The target was the nitrogen regulatory IIA component of the PTS system from Oxalobacteraceae.

Target sequence: MNTFSQYLLPENIFLDLRAANKLQAFALIAGLLERNCHINRALVYQKLYERENMDSTGLGSGVAIPHAQVAGIKQPIAAFVRLHAPLDFSAPDEQPVSELFVLLLPVRTTRDHLQILAELAGMLCDPQFRTGLGNAGDVSAVLQCLQKQTLAS

Starting nanobody, numbered sequentially along the chain: QVQLQESGGGLVQPGGSLTLSCAASGYTSYTFFSGWFRQAPGKENEGVAAITRSGGYTTYADSVKGRFTISRDNAKDTVYLRMNSLKPEDTAIYYCASLRTDLASSDIHLYWGQGTQVTVSS

Here is the predicted structure of the unmutated complex.
Amino acid sequence: MNTFSQYLLPENIFLDLRAANKLQAFALIAGLLERNCHINRALVYQKLYERENMDSTGLGSGVAIPHAQVAGIKQPIAAFVRLHAPLDFSAPDEQPVSELFVLLLPVRTTRDHLQILAELAGMLCDPQFRTGLGNAGDVSAVLQCLQKQTLAS
Amino acid sequence: QVQLQESGGGLVQPGGSLTLSCAASGYTSYTFFSGWFRQAPGKENEGVAAITRSGGYTTYADSVKGRFTISRDNAKDTVYLRMNSLKPEDTAIYYCASLRTDLASSDIHLYWGQGTQVTVSS
Repeated sequence: MNTFSQYLLPENIFLDLRAANKLQAFALIAGLLERNCHINRALVYQKLYERENMDSTGLGSGVAIPHAQVAGIKQPIAAFVRLHAPLDFSAPDEQPVSELFVLLLPVRTTRDHLQILAELAGMLCDPQFRTGLGNAGDVSAVLQCLQKQTLAS
Repeated sequence: QVQLQESGGGLVQPGGSLTLSCAASGYTSYTFFSGWFRQAPGKENEGVAAITRSGGYTTYADSVKGRFTISRDNAKDTVYLRMNSLKPEDTAIYYCASLRTDLASSDIHLYWGQGTQVTVSS
């Protein structure tokens, strides 16, 4: 239904990621995506780091949307990450982040990646969606929550 | 609540230029992204350009890269889209969007403007 869910494979839902800090989380995610999606982990880490270092992707209310353009992919790759313990993302509300919506985008794409980010952002504006997602206890429940979320407006 | 107001649209000949402005008003919030989207008749809404709060990260649709430039003025809470070398296929309603966090409530909001018409006629 929504574009984020279209690119989210069940194997890219990570419900108990143990990381000591934001950068270690990116390194772990890059390794998991290399395994699952056959993309160079060093490149993924580099691009997530570079994008995050420009402006934090911590939105507030415990969520972040790490994203970056990555050479060598032909379509977006999505991941959902629930952290074992919340991490500092320098979010503007000073709350730590427990859930990451990760989006890797082609450098050149047949699909407008701005629309994907706007749709994801629209979903995250709904507090009932965030609460329902936080209560989802396994991969299937997470997928159902994400797939059921209609695009805001 | 935040309100976004676009301006600068109009009728222009192919090859011409326009600059769109999007001014935000209302209560103070933290801006993550501001961007421009467009919708042509019979087509889906598409992203055109986006810029982060610092201005350090910009992105463009392939169809406008090299012709359009997004910029921002944080003191005025205003985002600009400078459009050069306009083509008939750029004809659309252009909407400003802004992803913001209300610092008092931690609520996340995606605000949209009402749109401004750009028409490129041959």

Every structure and outcome here was computed, and none was checked by experiment.

## Round 1: I108Y

The first substitution, I108Y in the binder's CDR3, made the modelled interaction far weaker. Isoleucine had rested against target L59 and C125. Tyrosine kept those neighbors and reached L124, but contacts changed elsewhere: binder R53 gained a salt bridge to target D55, while binder T59 left target L114 and binder S106 lost its hydrogen bond to target Q95. The ring may have fitted only at the expense of its surroundings. The starting design remained the template, the best design so far and the basis for the next round.

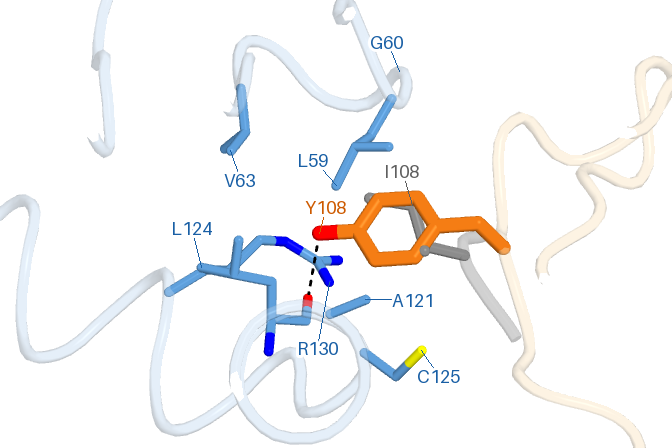
I108Y near target L59, L124 and C125, with the old side chain in gray, the new one in orange and target residues in blue. Only one of the repeated predictions is pictured each time, with dashes for its possible hydrogen bonds; the description keeps to bonds found in a majority of the models.

## Round 2: I108L

Next came I108L, which ranked far below the template. Leucine also touched target L59, L124 and C125, and again the hydrogen bond from binder S106 to target Q95 disappeared. Leucine matches isoleucine in size and is similarly hydrophobic, but it branches farther from the backbone. That suggested a site sensitive to shape.

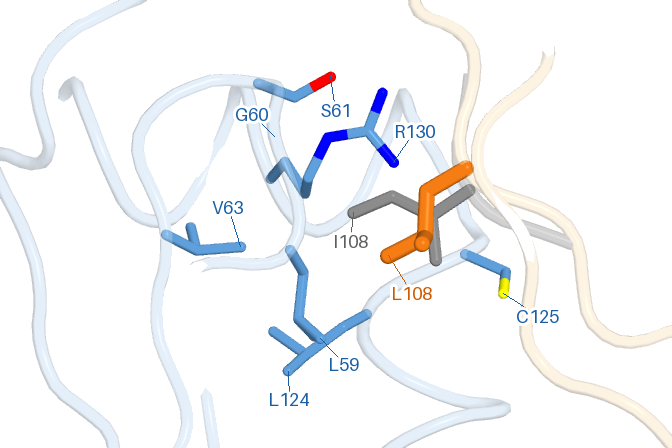
I108L beside target L59, L124 and C125.

## Round 3: F32S/F33D

With F32S/F33D in CDR1, the modelled interaction became much weaker. Binder F32 had lain against target G58, L59 and P92, whereas F33 had no consistent partner. The variant could not be placed reliably on the target. Trading two rings for a small polar group and a charge may have disturbed the interface or the loop itself, but the loss could not be assigned to either substitution.

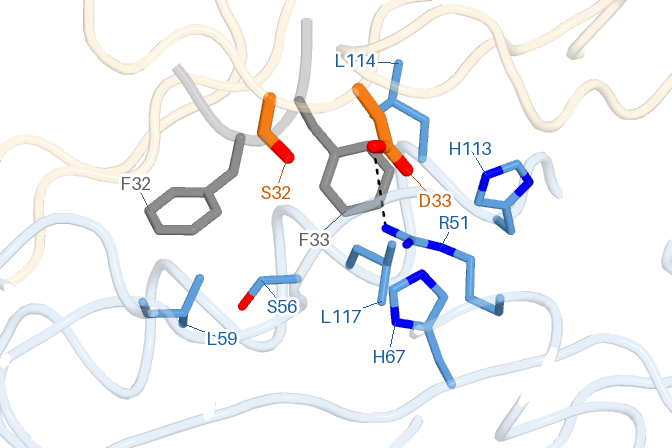
F32S/F33D with target residues including L59, H67 and L117.

## Round 4: T101G

T101G, in CDR3, sent the design far down the ranking. Threonine had hydrogen-bonded to the backbone of target L59 and leaned on target P92. With glycine, no dependable binding arrangement emerged. Glycine offers neither a hydroxyl nor a methyl group and makes a backbone more flexible, so it plausibly removed an anchor and loosened the loop.

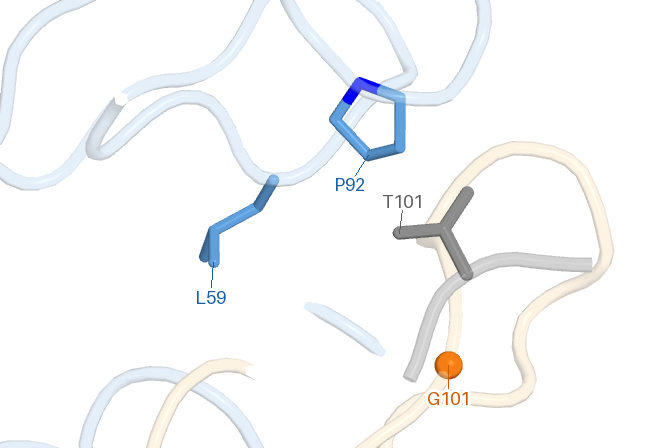
T101G next to target L59 and P92.

## Round 5: S106T

Farther along CDR3, S106T greatly weakened the modelled interaction. Serine had made a backbone hydrogen bond to target S61 and further hydrogen bonds to target D93 and Q95. The threonine variant's position on the target was uncertain. Since threonine retains a hydroxyl, its extra methyl group probably crowded this polar site or changed the loop's preferred shape.

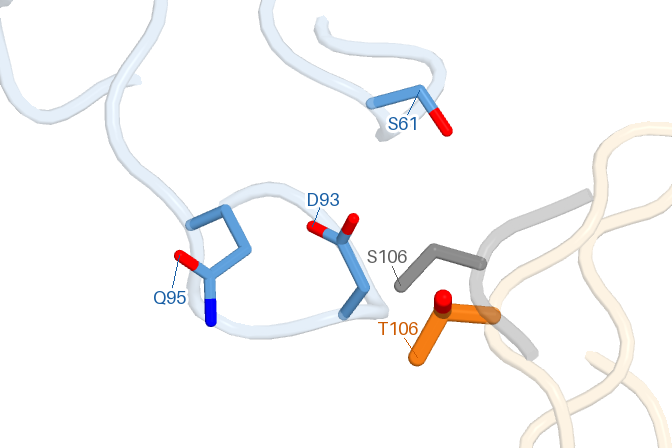
S106T among target S61, D93 and Q95.

## Round 6: R53N/G56R

The CDR2 pair R53N/G56R made the modelled interaction stronger. Position 53 only grazed target D55, before and after. At position 56, glycine had scarcely reached target M54, while arginine lay against it and hydrogen-bonded to its backbone. Binder F37, in the framework, also picked up target Q115. The new contacts offered a possible explanation, but with both substitutions made together, neither could take the credit. This design became the template.

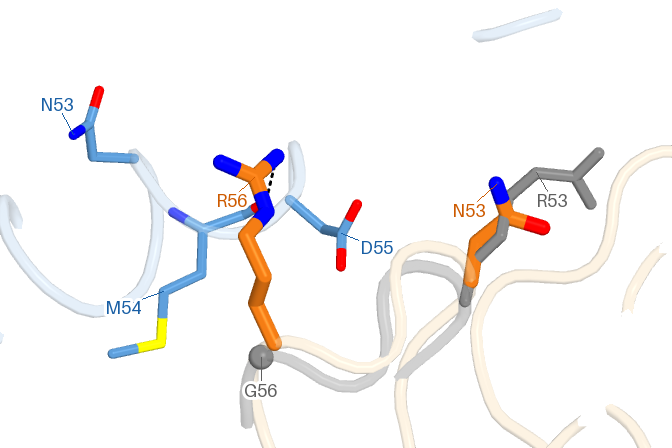
R53N/G56R alongside target N53, M54 and D55.

## Round 7: I108W

On the new template, I108W ranked far lower. Isoleucine had nestled against target L59, G60 and C125, and with tryptophan the prediction found no trustworthy placement. Tyrosine, leucine and now tryptophan had all fared badly here, which pointed to a preference for isoleucine's compact, beta-branched form.

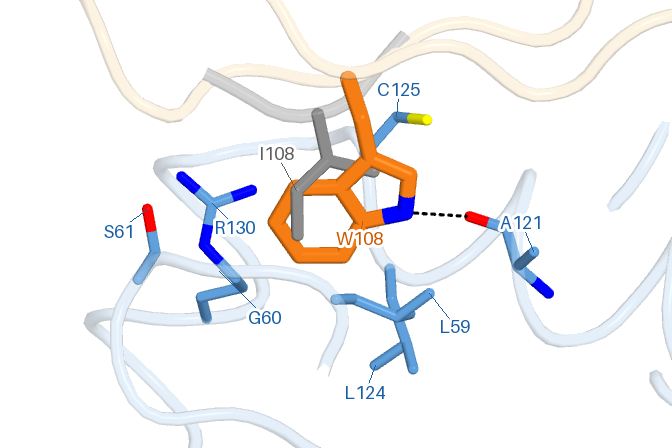
I108W facing target L59, G60 and C125.

## Round 8: S54R/T101R

S54R/T101R put arginines into CDR2 and CDR3, and the modelled interaction got far weaker. Binder S54 had hydrogen-bonded to target D55; arginine instead formed a salt bridge with it and a hydrogen bond to the backbone of target M54. Binder R101 kept the bond to the target L59 backbone but gave up P92.

The whole binder shifted, separating its F37, T59 and L103 from target A118, L114 and P92, respectively. One or both long side chains may have forced that movement, and the salt bridge evidently did not compensate.

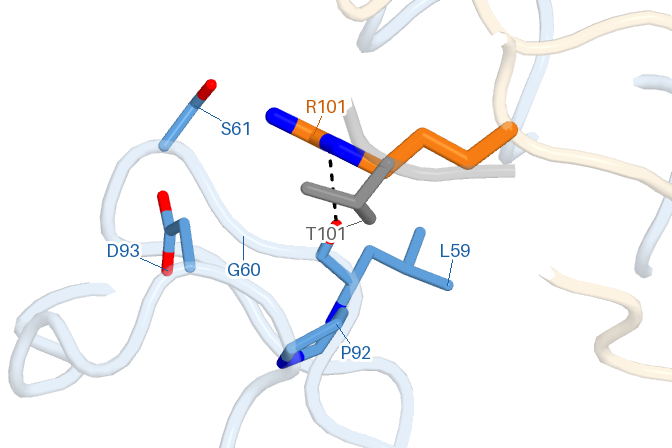
T101R near target L59, P92 and D93.

## Round 9: R56S/Y57L

The design carrying R56S/Y57L in CDR2 ranked lower than the template. Serine exchanged arginine's contacts with target M54 for a hydrogen bond to target D55. Leucine still met target R51 and M54, as tyrosine had. Elsewhere, binder F33 lost target H67, and binder I108 lost target C125. The pair seemed to alter packing beyond its own loop, though this round alone could not show which substitution mattered.

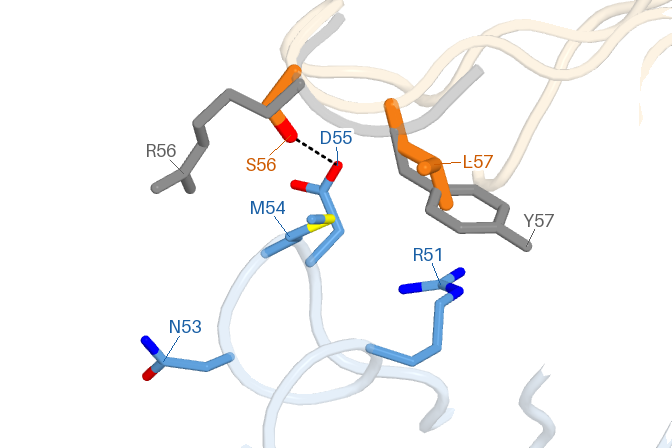
R56S/Y57L with target R51, M54 and D55.

## Round 10: Y57N

Y57N left the modelled interaction much weaker. The tyrosine had rested on target R51 and M54, whose long side chains offer good surfaces for an aromatic ring. The asparagine variant had no reliable placement. A short, polar amide was probably unable to cover that surface.

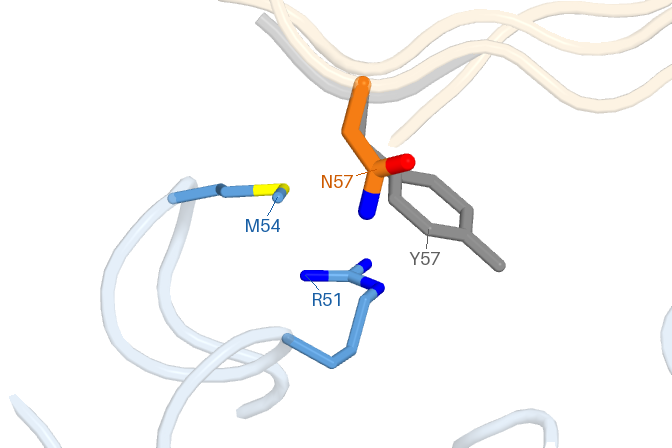
Y57N laid onto the earlier design's pose, beside target R51 and M54.

## Round 11: R56S

Taken alone, R56S left the ranking essentially unchanged, and the template kept its arginine. Serine lost the hydrogen bond and nearly all contact with target M54, while binder S106 settled against target S61.

This round clarified earlier ones. The decline with R56S/Y57L now pointed to Y57L. Arginine's contacts also looked dispensable, so the gain from R53N/G56R may have come from R53N or simply from replacing a flexible glycine.

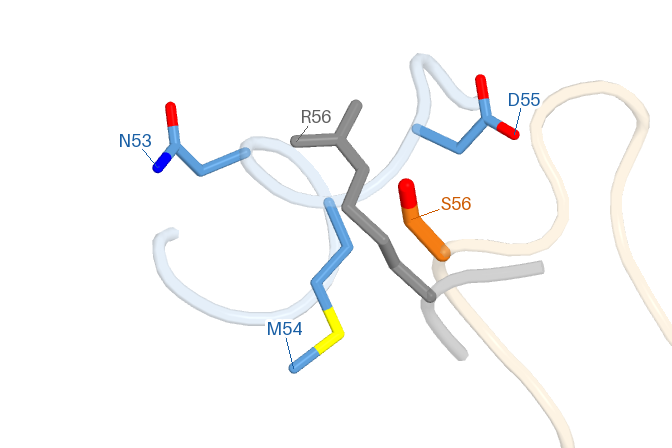
R56S close to target N53, M54 and D55.

## Round 12: Y57W

Y57W strengthened the modelled interaction. Tryptophan preserved tyrosine's contacts with target R51 and M54 and extended to target H67, although binder F37 lost touch with target Q115. Together with the leucine and asparagine results, this suggested that the patch favored a broad aromatic face able to span its side chains. Y57W joined R53N/G56R in the template.

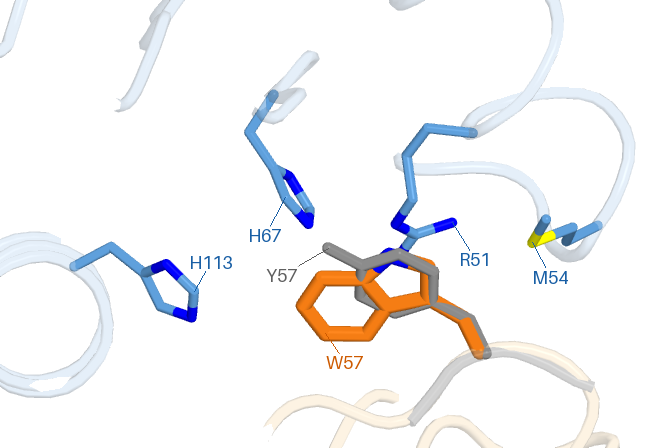
Y57W with target R51, M54, H67 and H113.

## Round 13: L110T

Back in CDR3, L110T ranked about level with the template and was not kept. Leucine had only skimmed target A118, G122 and C125, and threonine sat just as lightly by A121, G122 and C125. A hydrogen bond from binder T59 to target H113 vanished without evident cost. Position 110 appeared too peripheral for this change in size and polarity to matter.

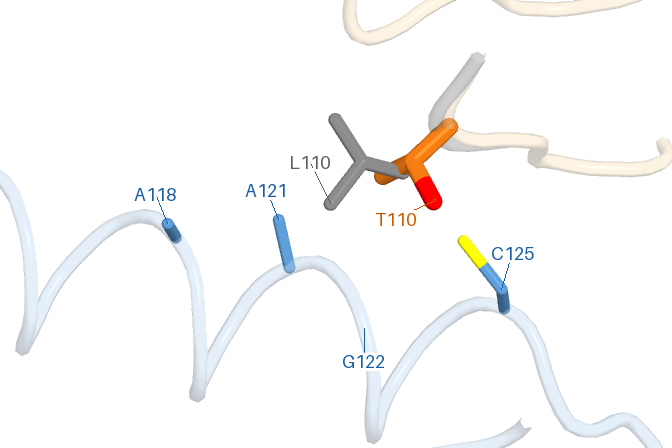
L110T near target A118, A121, G122 and C125.

## Round 14: S106Y

A far weaker modelled interaction followed S106Y. Tyrosine lay against target P92 and D93 but made none of serine's hydrogen bonds to target S61, D93 and Q95. Binder L103 came off target P92 and binder F33 off target H67, while binder T59 and D62 found new partners. As with threonine, keeping a hydroxyl was not enough; the site seemed to need it on a very small side chain.

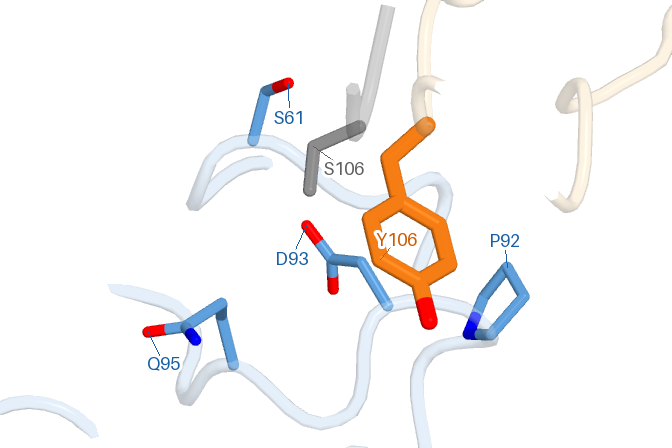
S106Y beside target S61, P92, D93 and Q95.

## Round 15: L103Y

L103Y, also in CDR3, made no appreciable difference to the ranking. Tyrosine rested on target P92 just as leucine had, and the other contacts held. A proline ring can pair with aliphatic or aromatic surfaces, which may explain the tolerance. The template retained leucine.

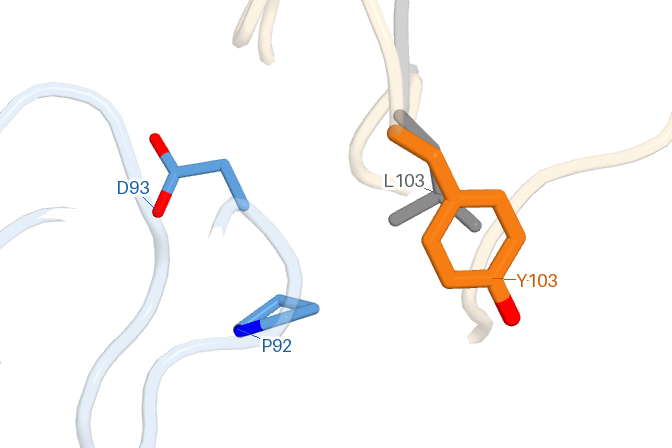
L103Y next to target P92 and D93.

## Round 16: D107L

The CDR3 substitution D107L ranked lower. Aspartate had made only glancing contact with target S61 and R130, and leucine brushed S61 alone. Its neighbor, binder I108, lost contact with target C125. The direct contacts explained little, but aspartate may have helped position the loop or offered a favorable charge near target R130.

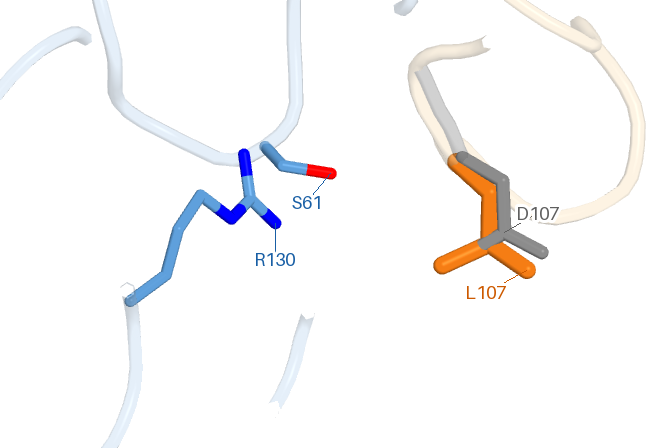
D107L with target S61 and R130.

## Round 17: F32N

With F32N in CDR1, the modelled interaction got stronger, and the substitution was carried forward. Both phenylalanine and asparagine touched target L59, so the local contact did not explain the gain. The differences lay elsewhere: binder F33 reached target I65, binder F37 regained target Q115, and binder D62 settled against target T109. A smaller residue may have let the binder seat more closely. The ring at position 32 was thus dispensable, which cast suspicion on F33D in round 3 without isolating it.

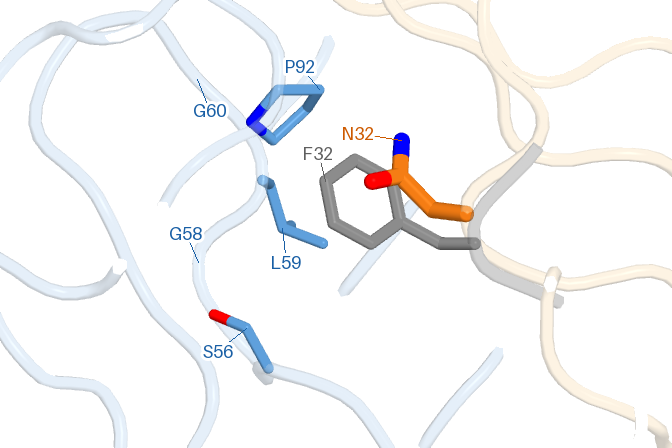
F32N near target G58, L59 and P92.

## The design and its interface

The best design overall carried F32N/R53N/G56R/Y57W. It ranked far above the starting nanobody, and its interface was predicted with confidence.

Final sequence: QVQLQESGGGLVQPGGSLTLSCAASGYTSYTNFSGWFRQAPGKENEGVAAITNSGRWTTYADSVKGRFTISRDNAKDTVYLRMNSLKPEDTAIYYCASLRTDLASSDIHLYWGQGTQVTVSS

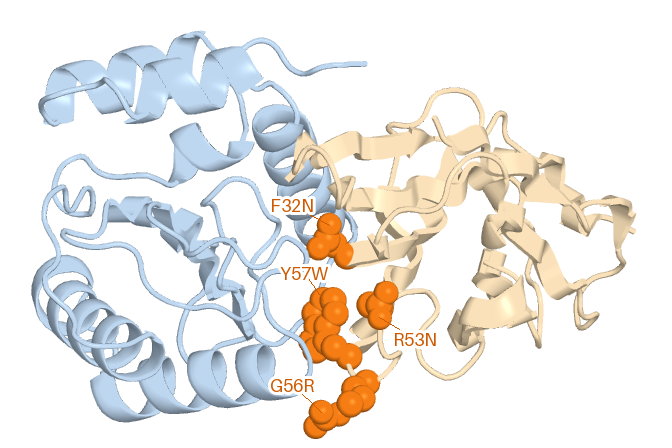
The whole final complex, with the target in pale blue, the binder in pale orange and side chains that differ from the start as orange spheres.

So what did this target want from a binder? In CDR3, the predictions favored compact side chains with a precise fit. Isoleucine at 108 met target L59, G60 and C125. Serine at 106 hydrogen-bonded to target S61, D93 and Q95, and threonine at 101 linked the target L59 backbone with P92. Aspartate was preferred to leucine at 107, while 103 accepted tyrosine and 110 accepted threonine.

In CDR2, they favored a large aromatic residue at 57, with tryptophan spanning target R51, M54 and H67. The binder's small polar T52 and S54 hydrogen-bonded to target D55, and position 56 took arginine or serine about equally well. In CDR1, asparagine at 32 was favored beside a retained F33, which lay against target I65 and H67. The binder's framework F37 covered target L114, Q115 and A118, though it was never varied.

The changes to avoid, according to these predictions, were enlarging S106, reshaping I108, stripping the side chain from T101 and removing the ring at 57, along with the pairs F32S/F33D and S54R/T101R. The favored binder kept its close-fitting CDR3 intact and made its gains in CDR1 and CDR2.